Student: The target is the molybdopterin synthase sulfur carrier subunit from Schekmanbacteria bacterium, and the binder is a 76-residue minibinder.

Target sequence: MTLKILYFAAIREKLGKKSEEITAREGETVGDLMKRLSEKYEIVAQMEKTLMVAVNKEYRDNSYLLKDGDEVALIPPVSGGQ

Starting binder: MTLEERIAIERERKINVAFDHLAKLMNLQKEALQARRAGDTKKAARVSAKARVQREKYDAATKDYDDFEEEVDKLQ

Predicted starting complex, target first:
Amino acid sequence: MTLKILYFAAIREKLGKKSEEITAREGETVGDLMKRLSEKYEIVAQMEKTLMVAVNKEYRDNSYLLKDGDEVALIPPVSGGQ
Amino acid sequence: MTLEERIAIERERKINVAFDHLAKLMNLQKEALQARRAGDTKKAARVSAKARVQREKYDAATKDYDDFEEEVDKLQ
Repeated sequence: MTLKILYFAAIREKLGKKSEEITAREGETVGDLMKRLSEKYEIVAQMEKTLMVAVNKEYRDNSYLLKDGDEVALIPPVSGGQ
Repeated sequence: MTLEERIAIERERKINVAFDHLAKLMNLQKEALQARRAGDTKKAARVSAKARVQREKYDAATKDYDDFEEEVDKLQ
């Protein structure tokens, strides 16, 4: 299945890209995806415990099962939100 | 300042506005989920109403950004 990853703030700036399409295995969760992205990108690994993840504009925790075509946004902390 | 520089500054401003709304929306949705898990249905409903308003702001900001990029494309 194919996912669209959206990057914002410090992650977007560090990676130099707004988005990325990636291939994911059937049965992959948000937690599994975050692990793969952390292995691929140091900035994601550094922020792993403070990032929020939105799937199709909805907050999801690590147990959420991803579906084909899901839009996954990585939301680093903002100044007002710590 | 060049037109290209003006466009880049405005693009960054619009992206940051949209991101701020998205982050606020996510915090509200997380709070609503936590309230539902705790059985606090009154708080969950109140926070969910705030999240719906915040979603409208995020949707408006993303439309504003998309409209901006469409206008920029016409300049090329």

How does the binder sit?

Tutor: All structures and binding effects here are computed predictions rather than measurements. The binder's first helix lays Phe19, Leu22 and Met26 across a hydrophobic patch that includes target Phe8, Met52 and Ile75. Further along, it meets target Glu58, Tyr59 and Asp61, while the second helix reaches target Lys57, Glu58 and Lys18. Each step mutates the template, meaning the best binder so far.

Student: Step 1 makes Q29R and R55L. Gln29 hydrogen-bonds to target Glu58 and the Tyr59 backbone; Arg55 salt-bridges that glutamate and bonds to the target's Lys57 backbone. Is the pair favourable or unfavourable?

Tutor: Strongly unfavourable, by prediction, with no reliable placement for the binder. Disturbing both partners of target Glu58 may undo a polar network.

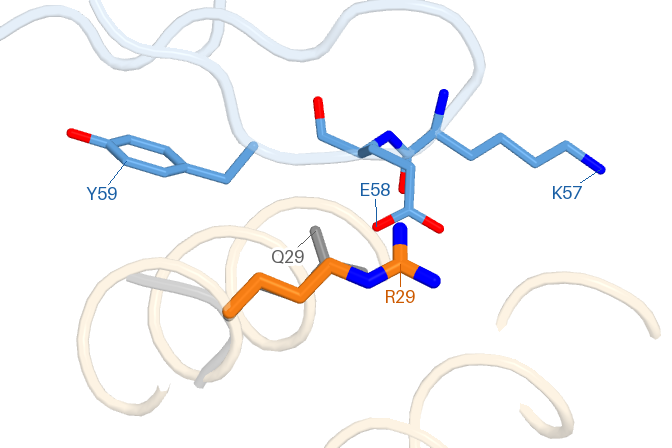
Q29R near target Lys57, Glu58 and Tyr59, with the old side chain gray, the new one orange and target residues blue. In every panel, a dashed line is a polar contact in that particular model; the discussion ignores those that don't recur across predictions.

Student: Step 2 pairs Q29R with I15Q, replacing an isoleucine that rests against target Arg12. What is the effect?

Tutor: Predicted binding suffers badly, and the pose is again uncertain. Suspicion falls on the shared Q29R, since arginine is longer than glutamine and its side chain cannot accept hydrogen bonds.

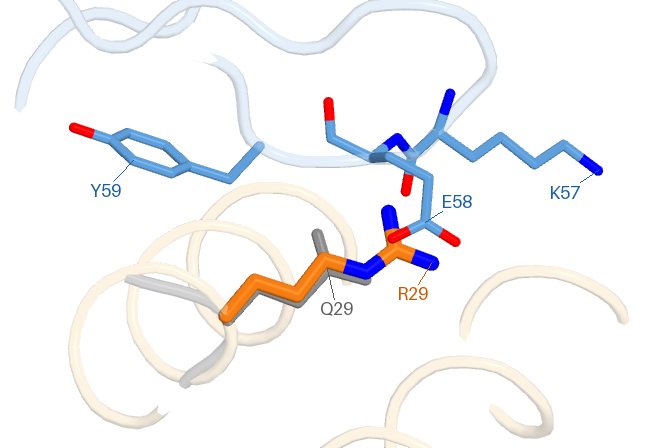
Q29R beside target Lys57, Glu58 and Tyr59.

Student: Step 3 combines I15Q with A23V, where alanine touches target Val78. Which way does binding move?

Tutor: Upward in the prediction, making this the template. Val23 contacts target Val78 and Ser79, while Gln15 grazes target Gln82. Binder Phe19 leaves target Val78, and binder Glu12 loses both its bridge to target Arg12 and its repulsive approach to target Glu13. Valine may pack more fully, though its contribution isn't isolated.

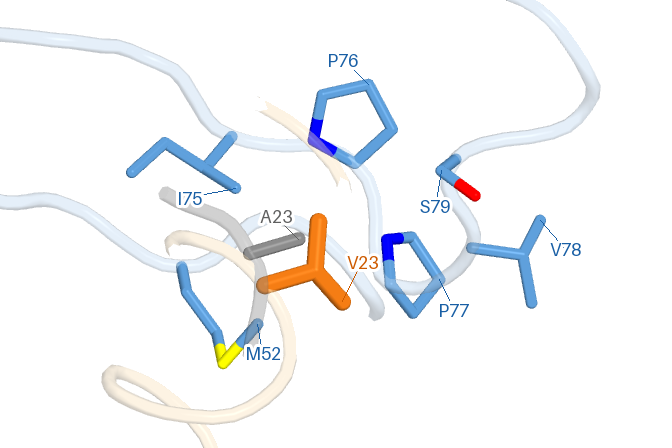
A23V among target Met52, Ile75, Val78 and Ser79.

Student: Step 4 tries Q29F and L33D. Gln29 still bonds to target Glu58 and Tyr59, and Leu33 lies against target Tyr59 and Asp61. Favourable or not?

Tutor: Very unfavourable, as modelled, with no trustworthy pose. Phenylalanine cannot supply glutamine's hydrogen bonds, and aspartate may repel target Asp61.

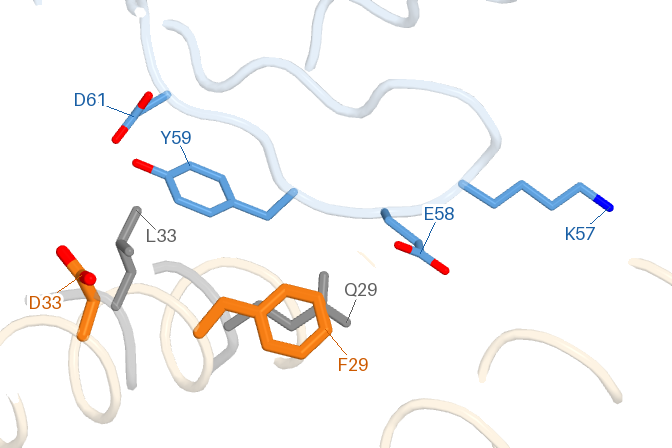
Q29F and L33D with target Lys57, Glu58, Tyr59 and Asp61.

Student: Step 5 makes F19Y and D20I. Phe19 touches target Phe8 and Pro76; Asp20 hydrogen-bonds to target Ser79. How does binding respond?

Tutor: It is predicted to improve, and both mutations join the template. Tyr19 contacts target Phe8, Ala9, Ile75 and Val78 and hydrogen-bonds to the Pro76 backbone. Ile20 makes no lasting contact, so tyrosine, offering both a ring and a hydroxyl, is the likelier contributor.

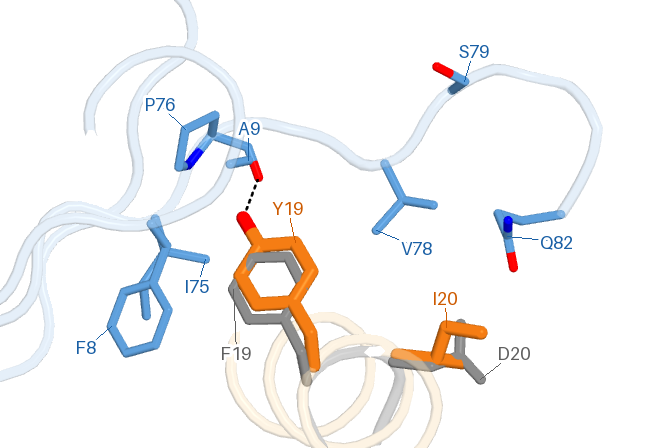
F19Y and D20I near target Phe8, Pro76, Val78 and Ser79.

Student: Step 6 brings N27D and L33G. Asn27 leans on target Met52, and Leu33 on target Tyr59. Up or down?

Tutor: Far down, by prediction, leaving the pose unresolved. A charge beside methionine could be costly, while glycine removes packing and tends to loosen helices.

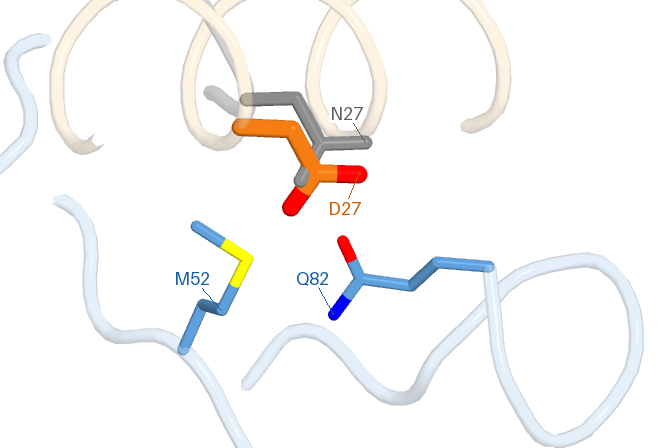
N27D with target Met52 and Gln82.

Student: Step 7 is L25N with K30M. Leu25 has no regular target partner, and Lys30 lies along target Tyr59. Is that favourable?

Tutor: The prediction is strongly unfavourable. Met30 touches target Met52 and Tyr59, Asn25 stays unengaged, and binder Gln29 trades its bond to target Glu58 for one to the Lys57 backbone. These contacts don't explain so large a drop.

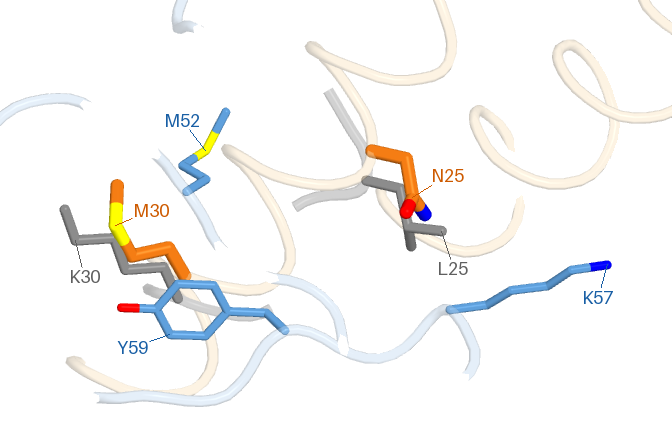
K30M and L25N near target Met52, Lys57 and Tyr59.

Student: Step 8 makes Q29F and K30D, replacing two residues that touch target Tyr59. What happens?

Tutor: Computed binding suffers greatly, and no dependable pose emerges. Glutamine's bonding group is gone, and short, acidic aspartate probably cannot cover the ring as lysine's long chain does.

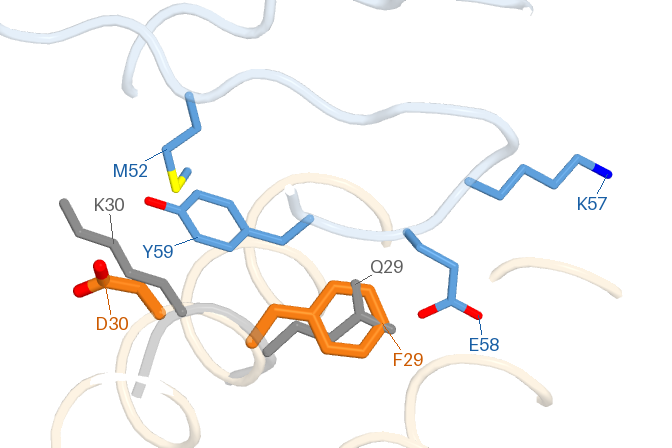
Q29F and K30D beside target Met52, Lys57, Glu58 and Tyr59.

Student: Step 9 tries K30Y, by that same ring, with R37L, where arginine salt-bridges target Asp61. Which direction?

Tutor: Steeply downward in the model, without a credible pose. Tyrosine may crowd target Tyr59, and leucine cannot form the bridge; this step doesn't separate them.

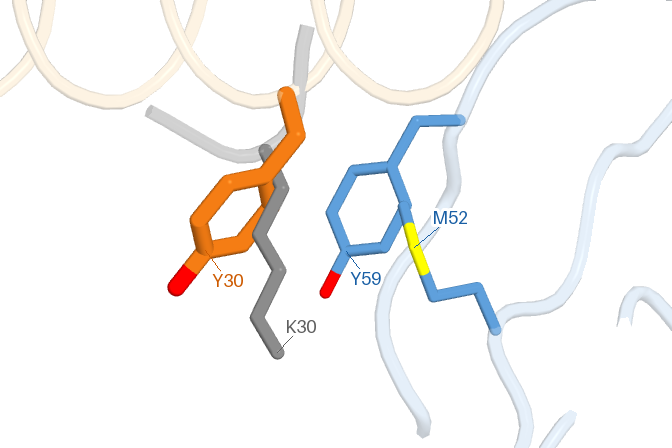
K30Y with target Met52 and Tyr59.

Student: Step 10 makes L22N and L33R. Leu22 sits against target Phe8 and Ile75, and Leu33 against target Tyr59. Does that help or hurt?

Tutor: It is predicted to hurt severely. The binder adopts a different pose, with Asn22 just brushing target Lys57 and Arg33 finding no stable partner. Polar replacements plausibly weaken the hydrophobic contacts that position the helix.

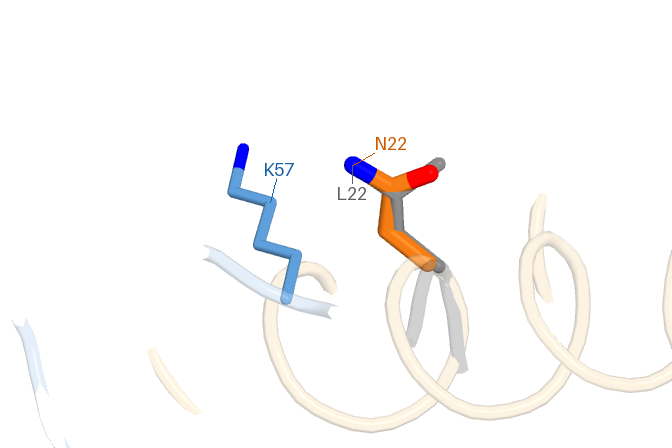
L22N with target Lys57.

Student: Step 11 combines V23I and L25M. Val23 contacts target Val78, while Leu25 has no consistent contact. What is the effect?

Tutor: Modelled binding suffers. Ile23 adds target Ile75, Met25 grazes target Lys57, and binder Met26 gains target Val53, but binder Tyr19 loses target Val78. Extra bulk may disturb the neighbouring fit.

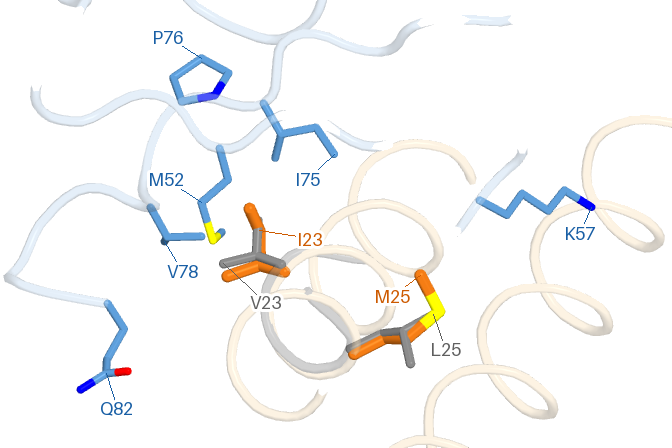
V23I and L25M near target Lys57, Ile75 and Val78.

Student: Step 12 makes L33W and R55N, changing the leucine on target Tyr59 and the arginine bridging target Glu58. Where does binding go?

Tutor: Downward, by prediction. Trp33 contacts target Tyr59 and Asp61, but Asn55 has no steady partner. The bond from binder Gln29 to target Glu58 and the bridge from binder Arg37 to target Asp61 also disappear. The larger ring apparently cannot offset the combined polar losses.

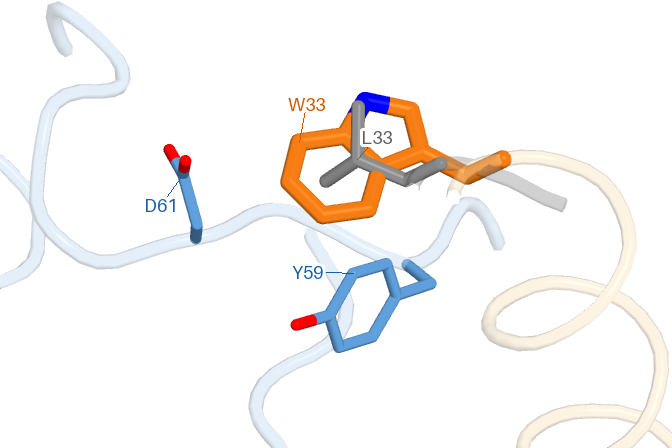
L33W beside target Tyr59 and Asp61.

Student: Step 13 pairs L25E, at the unengaged leucine, with K30H, at the lysine along target Tyr59. Favourable or unfavourable?

Tutor: Highly unfavourable in the prediction, with the placement uncertain. Histidine may be a poor substitute for lysine's flexible reach.

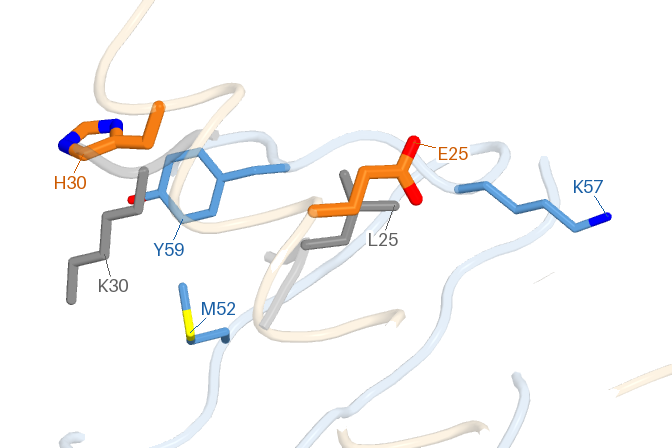
K30H and L25E with target Met52, Lys57 and Tyr59.

Student: Step 14 puts L25E with R37A, replacing the partner of target Asp61. How is binding affected?

Tutor: Predicted binding is about unaltered, so the template stays. Ala37 loses the bridge and Glu25 brushes target Lys57. Binder Met26 leaves target Ala54, and binder Gln29 shifts a bond from target Glu58 to the Lys57 backbone. The bridge thus seems dispensable, and K30H and K30Y become the likelier causes of their steps' declines.

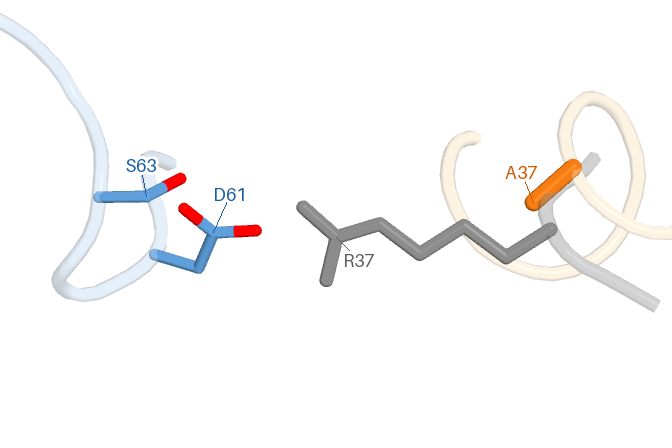
R37A near target Asp61 and Ser63.

Student: Step 15 makes L25H, again off the contact surface, and Q29E, at the glutamine bonded to target Glu58 and Tyr59. Which way?

Tutor: Sharply downward, as computed, with no convincing pose. Glutamate keeps glutamine's shape but loses its hydrogen-bond donor and probably repels target Glu58.

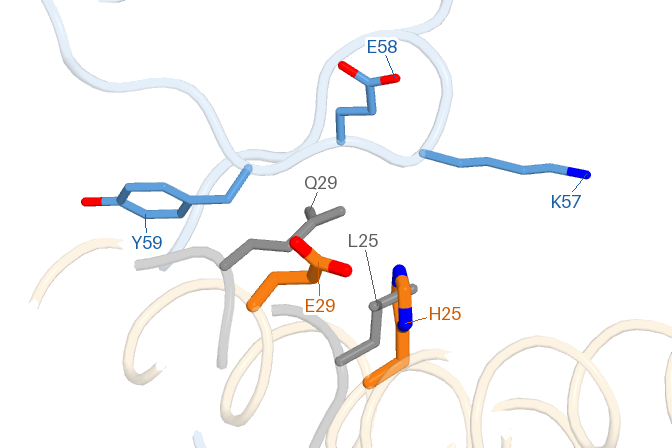
Q29E and L25H beside target Lys57, Glu58 and Tyr59.

Student: Step 16 tries M26R and R37Y. Met26 nestles among target Met52, Ala54, Glu58, Tyr59 and Ile75; Arg37 bridges target Asp61. Is this favourable?

Tutor: It is predicted to be very unfavourable, and the pose is unresolved. Since the bridge looks expendable, burying arginine's charge in a largely hydrophobic site is the likelier problem.

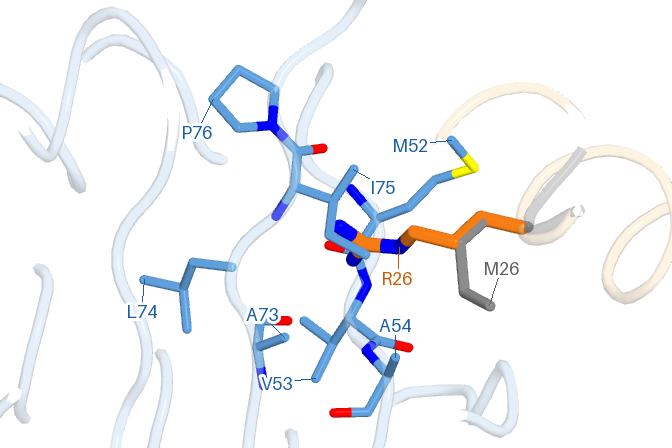
M26R among target Met52, Ala54, Ala73 and Ile75.

Student: Step 17 makes N27M and R55Y. Asn27 touches target Met52, and Arg55 holds target Glu58 and the Lys57 backbone. What follows?

Tutor: Expected binding suffers heavily, with no reliable placement. Every replacement of binder Arg55 accompanies a decline, suggesting its charge matters, although none is tested alone.

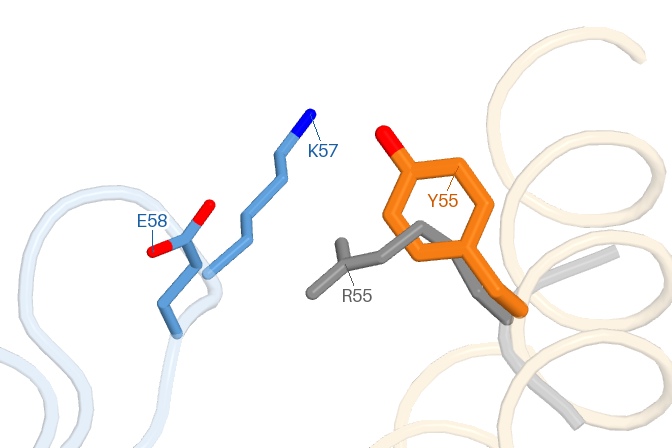
R55Y with target Lys57 and Glu58.

Student: Step 18 combines Y19N and K30R. Tyr19 covers the patch around target Phe8, and Lys30 flanks target Tyr59. Up or down?

Tutor: Far down in the prediction. Arg30 still touches target Tyr59, but Asn19 keeps no lasting contact, which points to the missing aromatic ring.

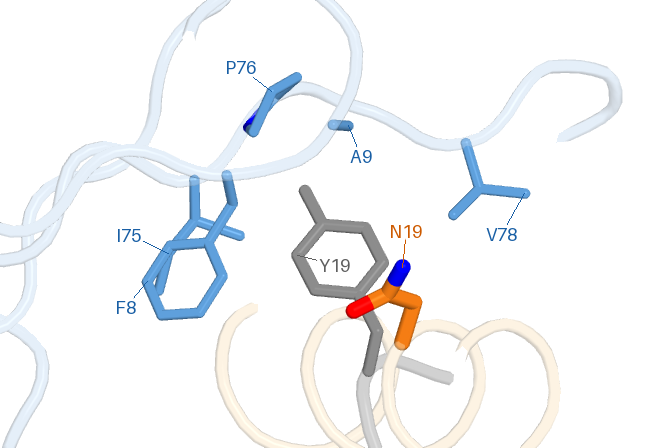
Y19N near target Phe8, Ala9, Ile75, Pro76 and Val78.

Student: Step 19 makes L22I and Y65E. Leu22 contacts target Phe8 and Ile75; Tyr65, initially bonded to target Lys18, has no steady partner in this template. Favourable or unfavourable?

Tutor: Favourable, by prediction, and both are kept. Ile22 retains leucine's partners, and Glu65 salt-bridges target Lys18. Binder Gln15 now bonds to target Arg12, although binder Glu12 again nears target Glu13. Binder Tyr19, Asn27 and Arg37 lose their links to target Ile75, Met52 and Asp61, respectively. The new charge pair may explain the gain, but isoleucine's shape could contribute.

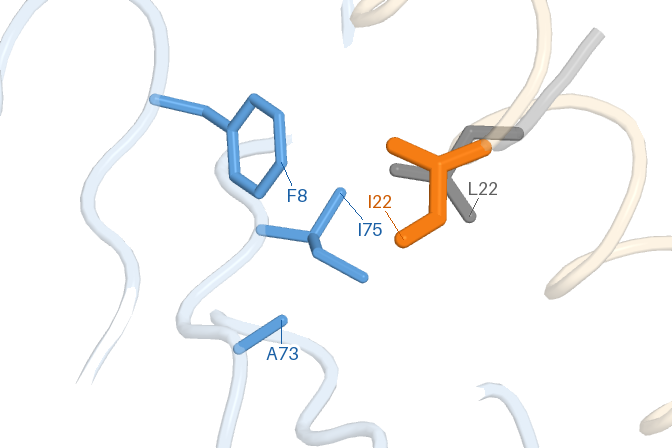
L22I beside target Phe8, Ala73 and Ile75.

Student: Which design is best overall?

Tutor: This one, carrying I15Q, F19Y, D20I, L22I, A23V and Y65E. Its predicted binding is far better than the starting design's, and its interface is confidently modelled.

Final binder: MTLEERIAIERERKQNVAYIHIVKLMNLQKEALQARRAGDTKKAARVSAKARVQREKYDAATKDEDDFEEEVDKLQ

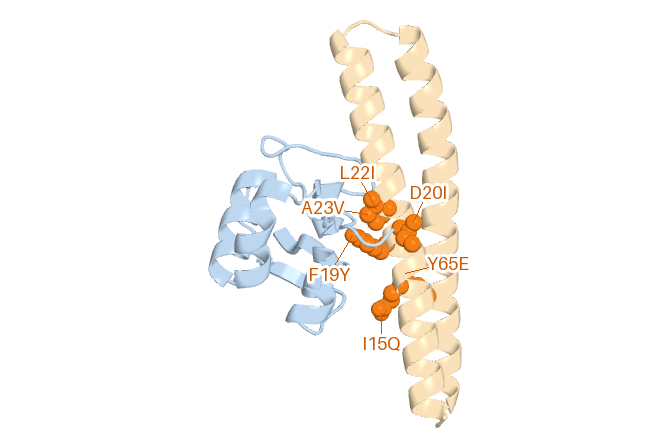
The final complex, with the target pale blue, the binder pale orange and side chains that differ from the start as orange spheres.

Student: What does this target want from a binder?

Tutor: The predictions favour a hydrophobic stripe on the binder's first helix: tyrosine at 19, bonding to the target's Pro76 and Pro77 backbone, isoleucine or leucine at 22, compact valine at 23 and methionine at 26. Beyond it, they favour binder Gln29 for hydrogen bonds, with Lys30 and Leu33 against target Tyr59. On the second helix, they favour complementary charges, with binder Arg55, Asp59 and Glu65 facing target Glu58, Lys57 and Lys18, respectively.

Because the mutations come in pairs, these individual preferences remain inferences. Binder Arg37 looks optional, but the predictions argue against putting small polar or charged residues into the stripe, and against replacing binder Gln29, Lys30, Leu33 or Arg55.